Student: Which surface of the target, a DUF3368 domain-containing protein, does this 65-residue minibinder cover?

The target sequence: MIVFSNTTPFIALSSIGKLELLPALFDEIYVVDAVVAECAEGGRIIVPDLTRLSWIRVISSEVSEPHPLLLSLGHGEKHTINMAFKMKANYVVLDEKIGRNVAEYLGLVVTGTLGVLLKARQQKLIDSFTACALAMQAQGIRYNMNLLKKLAWHVGETL

The starting binder: GRKKREATKRIENELLFFLANLDDEDPKEKKAKKLEKIIKKMKKKGVYSPKAMSLLGTLKYFIFN

Predicted starting complex, target first:
Amino acid sequence: MIVFSNTTPFIALSSIGKLELLPALFDEIYVVDAVVAECAEGGRIIVPDLTRLSWIRVISSEVSEPHPLLLSLGHGEKHTINMAFKMKANYVVLDEKIGRNVAEYLGLVVTGTLGVLLKARQQKLIDSFTACALAMQAQGIRYNMNLLKKLAWHVGETL
Amino acid sequence: GRKKREATKRIENELLFFLANLDDEDPKEKKAKKLEKIIKKMKKKGVYSPKAMSLLGTLKYFIFN
């Protein structure tokens, strides 16, 4: 299974100390060097050094020119989608709206951070989808509250 | 049987993850077309579980309201 992730899912999962959900669900994650650099730049939320994690596989973005549809995207996002497309990835974990639309147009299967939390709950890796989503919001990650309420209800939780 | 229960779980998950990925800024036509594909699959496989129908109702609400 080949799964790529962009920067934002790493930030969101790191914000609540749940980065280990990714290897538990997918065994290993493919990451382009541009995303490694973006995570290392730092910010309010600290992402662990991805190059030291045994379940991270770093892919060089310099080995191919991006598909023309990707040229308007951010640097890490562009190379993530390009390499996922060329390697025929099974999933791309991606939260940014425009990148999701382009990836879907290219035929990639896209899931976001909320999808990761739902998969983790289904496998009993977390006790509550709602608790994790709200903890991320407390760290500044934005979600539609009506959507969260409906998702919570459908998985047997209360928001 | 077993194959029907597995198809039901797959469709329920497909609906749930579609809801989780729903983008307010996507055109209604795009969202409706994606939902129609799932509805055709439900009809073909005869999947009408209470959970699937509840998720379908929630998706219709968000897409058409």

Tutor: A mostly helical one. Binder helix 1 lies against a hydrophobic patch around target L118, L147 and L151, helix 3 meets target K150 and H154, and helix 2 and the preceding loop reach target E104 and K97. All structures and binding changes here are computed predictions, not measurements.

Student: The first variant swaps L to W at position 16 and F to Y at position 62. Binder L16 touches target L118 and V155, and binder F62 touches target N146 and K150. Does binding improve?

Tutor: No, the prediction is a regression. No reliable binding arrangement emerges. Tryptophan may be too bulky there, but neither swap can be blamed separately. The start remains our working design, the one each variant builds on until something beats it.

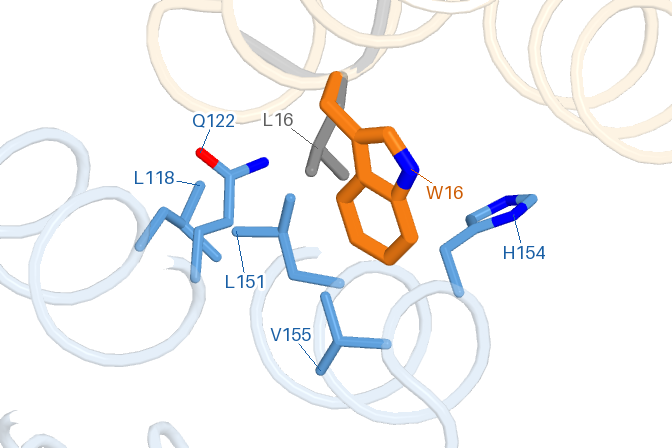
L to W at position 16, overlaid on the earlier pose, with the old side chain gray, the new orange, and target residues including L118 and V155 blue. These views use one predicted model apiece and draw its polar contacts as dashes; the text goes by what most predictions agree on, which may be fewer bonds.

Student: Binder N21 rests against target R100. Is N to D at position 21, together with F to K at position 62, harmful or helpful?

Tutor: Harmful, as modelled. Binder D21 forms a salt bridge with target R100, but binder K62 only grazes target K150, and binder D24 loses its hydrogen bond to target N144. Trading aromatic packing for a lysine beside another lysine may outweigh the bridge, though the swaps are not separated.

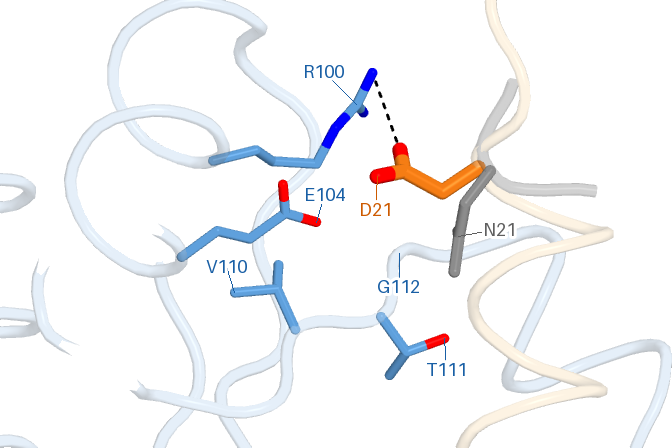
N to D at position 21, with target R100, E104 and V110.

Student: Binder K60, on helix 3, has no lasting target contact. What does K to I at position 60 do to affinity?

Tutor: It sharply lowers predicted affinity, and the binder's placement becomes uncertain. The contacts don't explain why.

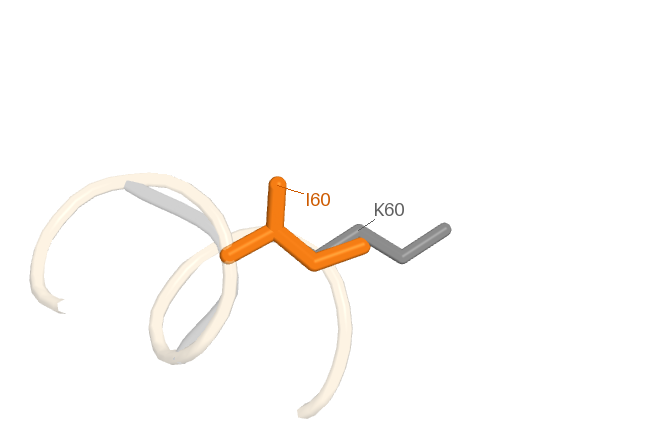
K to I at position 60, overlaid on the earlier pose, with no target residue near enough to draw.

Student: Binder N13, on helix 1, hydrogen-bonds to target Q122. Where does N to Y at position 13 land relative to the working design?

Tutor: Far above it in predicted binding, so this becomes the working design. The tyrosine packs against target F26, Y91 and K119, and the binder shifts. Its F17 leaves target L118, K119 and Q122 for target Y91, while its E14 and L16 gain target V109 and K119, respectively. The large ring probably anchors helix 1 on an aromatic patch that asparagine did not engage.

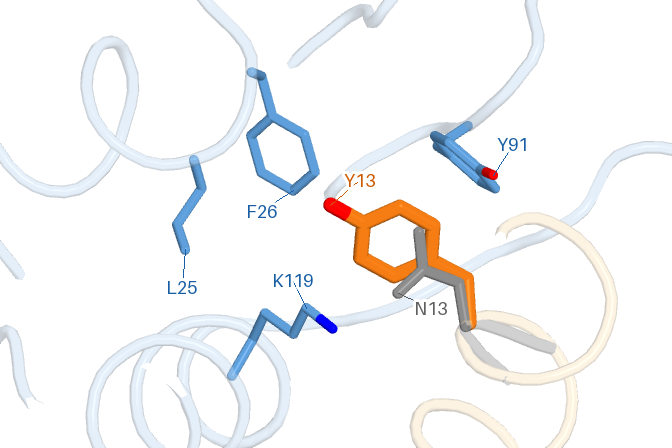
N to Y at position 13, with the old binder overlaid on the new pose beside target F26, Y91 and K119.

Student: Binder S54, on helix 3, just brushes target H154. Does S to K at position 54 make a better binder?

Tutor: Yes, it is predicted to, and the swap is kept. The lysine lies along target H154 and hydrogen-bonds to its backbone. Its length likely spans a gap that serine cannot.

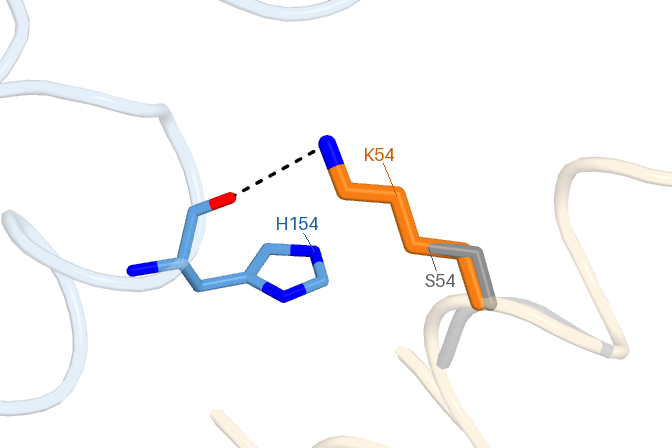
S to K at position 54, with target H154.

Student: Binder G46 sits in a loop, without a regular partner on the target. Is G to N at position 46 an improvement?

Tutor: No, computed binding is neither better nor worse. Asparagine finds no partner either, which probably explains it. Glycine stays.

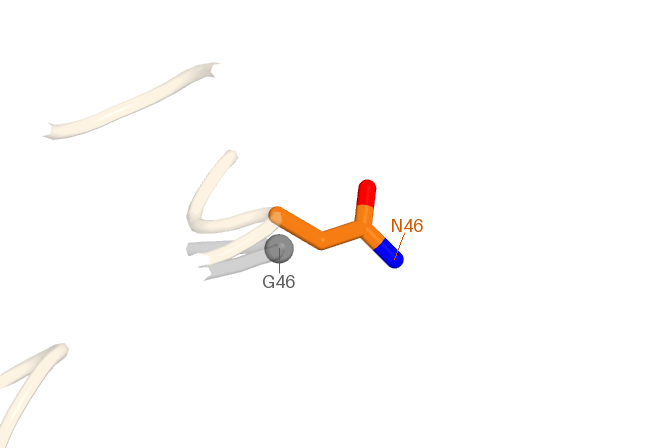
G to N at position 46, with no target residue within drawing distance.

Student: Binder R10, on helix 1, leans on target Y91. Does R to Y at position 10 help or harm the complex?

Tutor: It harms the modelled complex. The tyrosine touches target N90 and Y91, while binder F17 trades target V110 for G115. That rearrangement may be unfavorable, but the contacts give no clear cause.

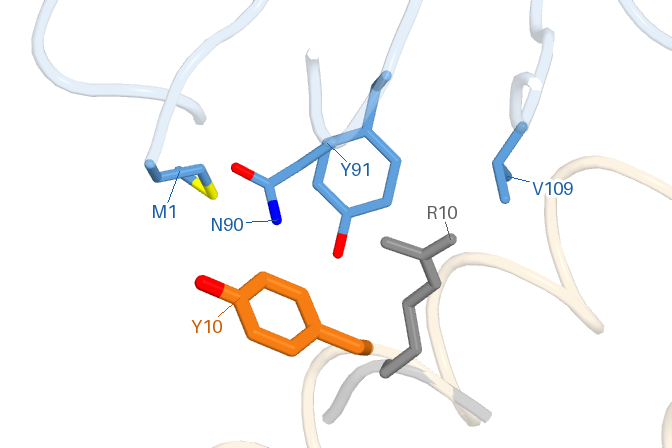
R to Y at position 10, with target N90, Y91 and V109.

Student: Binder F17 now nestles against target Y91, V109, V110 and T111. How does M in its place, F to M at position 17, affect affinity?

Tutor: Predicted affinity falls steeply. Methionine keeps the other partners but loses target V110, and a new hydrogen bond from binder K30 to target N101 does not compensate. A flexible chain presumably fills this site less well than a broad, rigid ring.

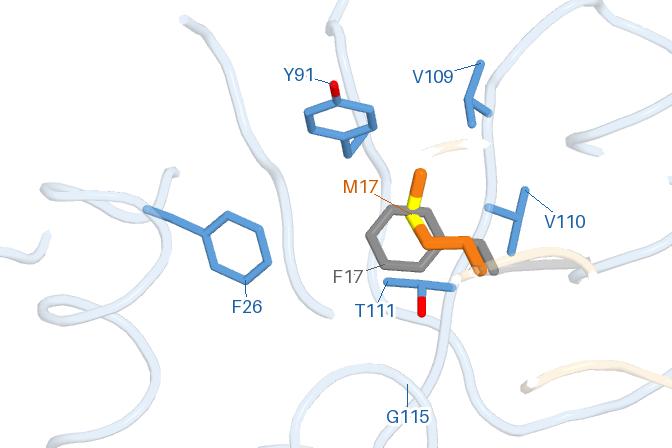
F to M at position 17, with target Y91, V109, V110 and T111.

Student: And where does F to L at position 17 land, replacing that same ring?

Tutor: Far below the working design, by prediction. Leucine holds only target Y91 and T111, and binder E14 comes away from target V109. Both replacements are hydrophobic, so the site seems to need phenylalanine's size and flat shape too.

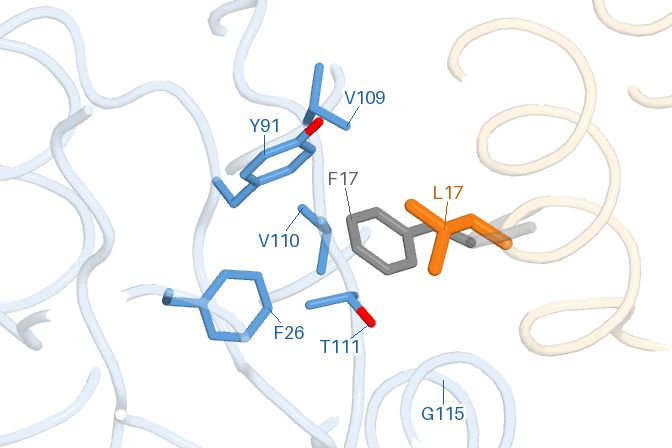
F to L at position 17, with target Y91, V109, V110 and T111.

Student: Binder L22, in a loop, skims target L147. Binder K51, on helix 3, touches target Q122 and sits near the likewise positive target K119. Do L to Y at position 22 and K to I at position 51 make a better binder?

Tutor: Yes, predicted binding improves, and both join the working design. The tyrosine lies against target K150, while the isoleucine keeps target Q122 without the charge. Added packing, relieved repulsion or both could be responsible.

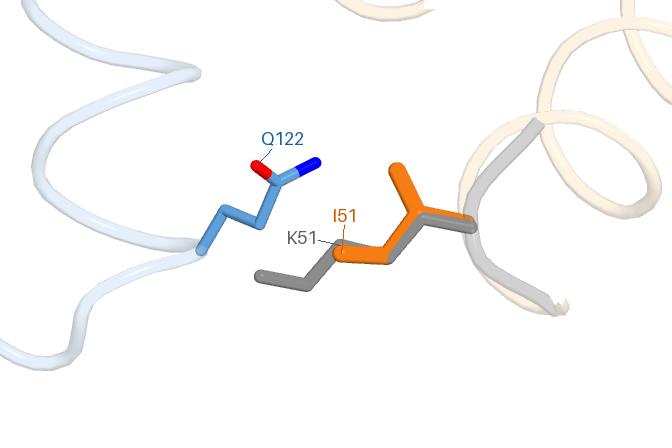
K to I at position 51, with target Q122.

Student: Binder A20 lightly touches target T111, L114, G115, L118, L147 and L151, and binder K30 lies near the like charge of target K97. Does pairing A to S at position 20 with K to Y at position 30 improve binding?

Tutor: No, expected binding is about the same, so neither is kept. The serine hydrogen-bonds to target T111, and the tyrosine just reaches target E104. The new bond may only repay the cost of taking a hydroxyl out of water.

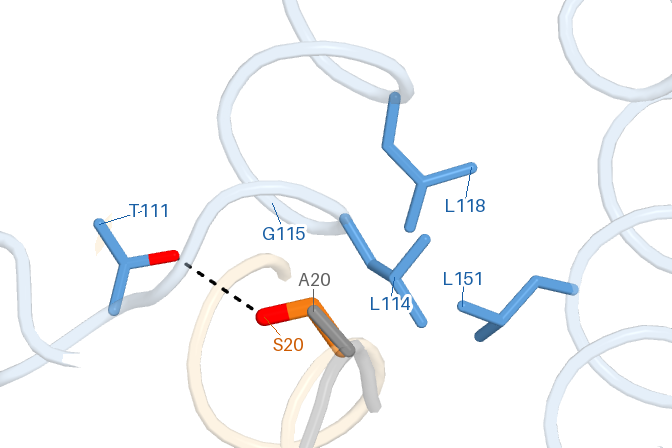
A to S at position 20, with target T111, L114 and G115.

Student: Binder L55, on helix 3, presses against target H154. Is L to I at position 55 harmful or helpful?

Tutor: Neither; the prediction is roughly neutral. Isoleucine meets the same histidine, suggesting that branching matters little here. Leucine stays.

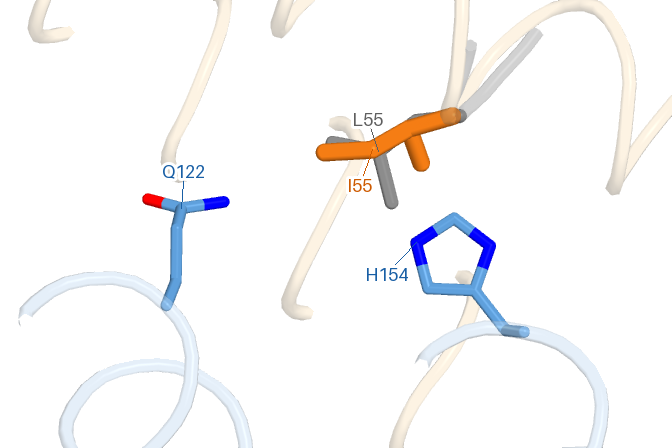
L to I at position 55, with target Q122 and H154.

Student: Binder L19, on helix 1, sits against target L118, L151 and H154. What does L to R at position 19 do to affinity?

Tutor: It greatly lowers computed affinity, and no dependable complex is predicted. Arginine would probably bury a charge among the target's leucines, where a nonpolar side chain fits comfortably.

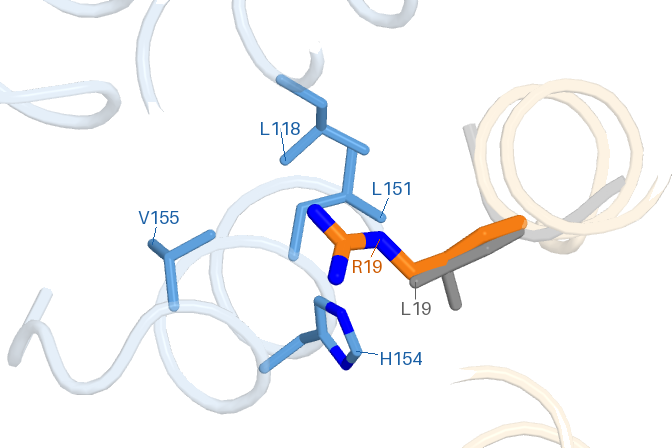
L to R at position 19, overlaid on the earlier pose, with target L118, L151 and H154.

Student: Binder N21 now rests on target R100 and hydrogen-bonds both to it and to the backbone of target V110. Where does N to Y at position 21 land?

Tutor: Below the working design in predicted binding. The tyrosine packs against target R100, G112 and L114, and hydrogen-bonds to target D95 and the backbone of T113 and L114. Yet the original hydrogen bonds are gone, and the compact amide may simply fit this polar site with less strain.

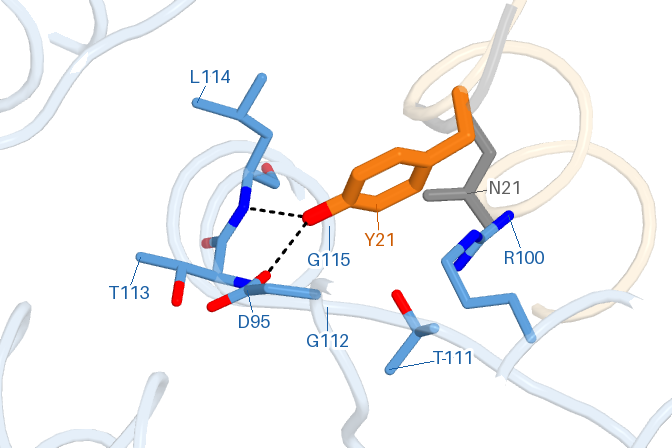
N to Y at position 21, with target D95, R100, T113 and L114.

Student: Binder K9 makes glancing contact with target Y91, as binder A20 does with target T111 and nearby leucines. Do K to E at position 9 and A to S at position 20 make a better binder?

Tutor: No, it is predicted to be no different, and neither is adopted. The glutamate still only skims target Y91, and the serine again bonds to target T111. Binder L16 gains target G115 and binder Y61 gains target W153, without evident benefit. Position 9 looks peripheral, and serine appears merely tolerated.

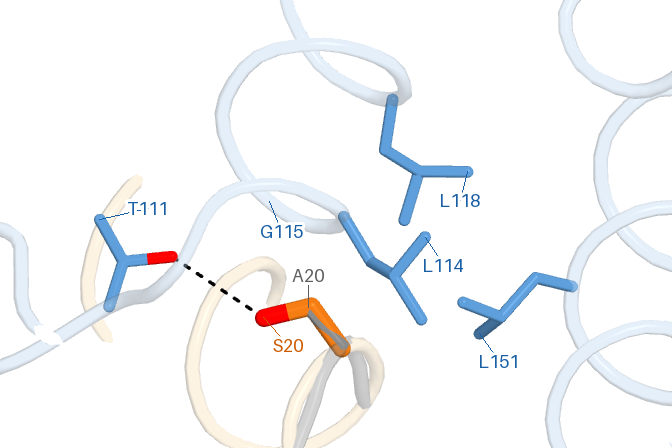
A to S at position 20, with target T111, L118 and L151.

Student: Binder K54 lies along target H154 and bonds to its backbone. Is K to H at position 54 an improvement?

Tutor: No, modelled binding holds steady, so lysine stays. Histidine keeps the packing without the hydrogen bond. That suggests the earlier gain over serine owes more to reaching target H154 than to the bond itself.

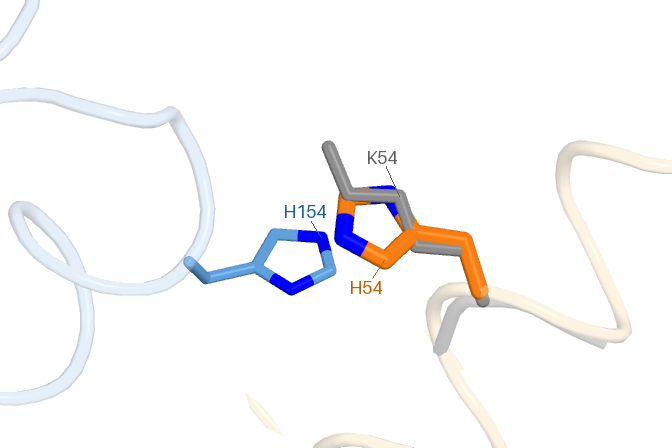
K to H at position 54, with target H154.

Student: Binder A20 is loosely ringed by target T111, G115 and those leucines. Is A to W at position 20 harmful or helpful?

Tutor: Very harmful, according to the prediction. The binder cannot be placed with confidence. Most likely the helix runs too close to the target here to admit such a large ring.

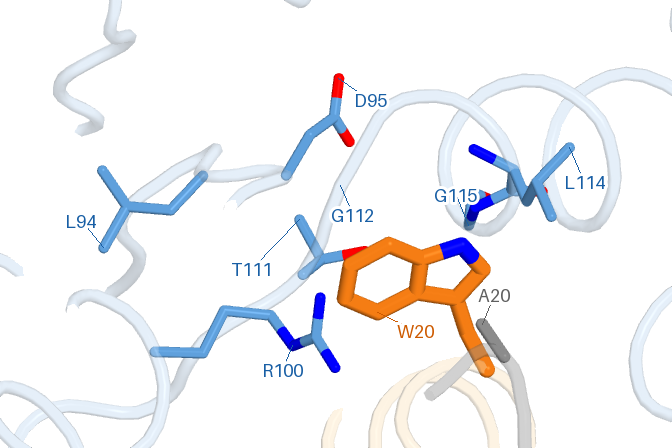
A to W at position 20, overlaid on the earlier pose, with target T111, L114 and G115.

Student: Which design comes out best overall?

Tutor: The one carrying N to Y at position 13, L to Y at position 22, K to I at position 51 and S to K at position 54. Its predicted binding is far better than the start's, and its interface is confidently modelled.

Its sequence: GRKKREATKRIEYELLFFLANYDDEDPKEKKAKKLEKIIKKMKKKGVYSPIAMKLLGTLKYFIFN

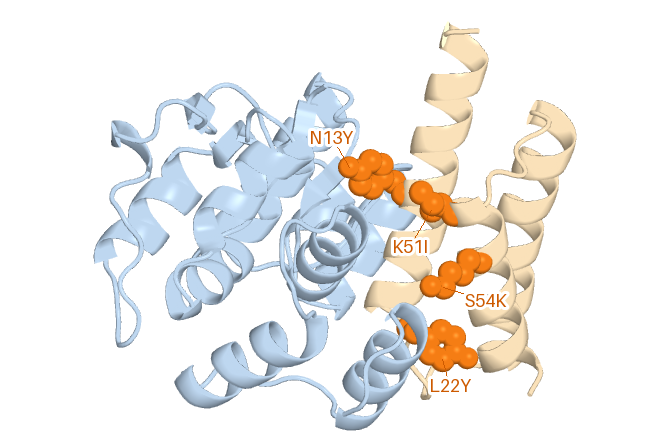
The whole final complex, with the target pale blue, the binder pale orange, and side chains that differ from the start as orange spheres.

Student: So what does this target want from a binder?

Tutor: On binder helix 1, the predictions favor aromatic rings at positions 13 and 17, both meeting target Y91, leucines at 16 and 19 against target L118, a small residue at 20, and asparagine at 21 for hydrogen bonds to target R100 and V110.

On helix 3, they favor enough reach at 54 and an aliphatic side chain at 55, joining binder T58 around target H154. Tyrosine at loop position 22 and isoleucine at 51 are favored as a pair. The best design also keeps its F62 against target K150 and W153, acidic loop residues opposite target K97 and K150, and its K34 opposite target E104.

They disfavor bulk at binder positions 20 and 21, arginine at 19, losing the ring at 17 and, for less clear reasons, tyrosine at 10 or isoleucine at 60.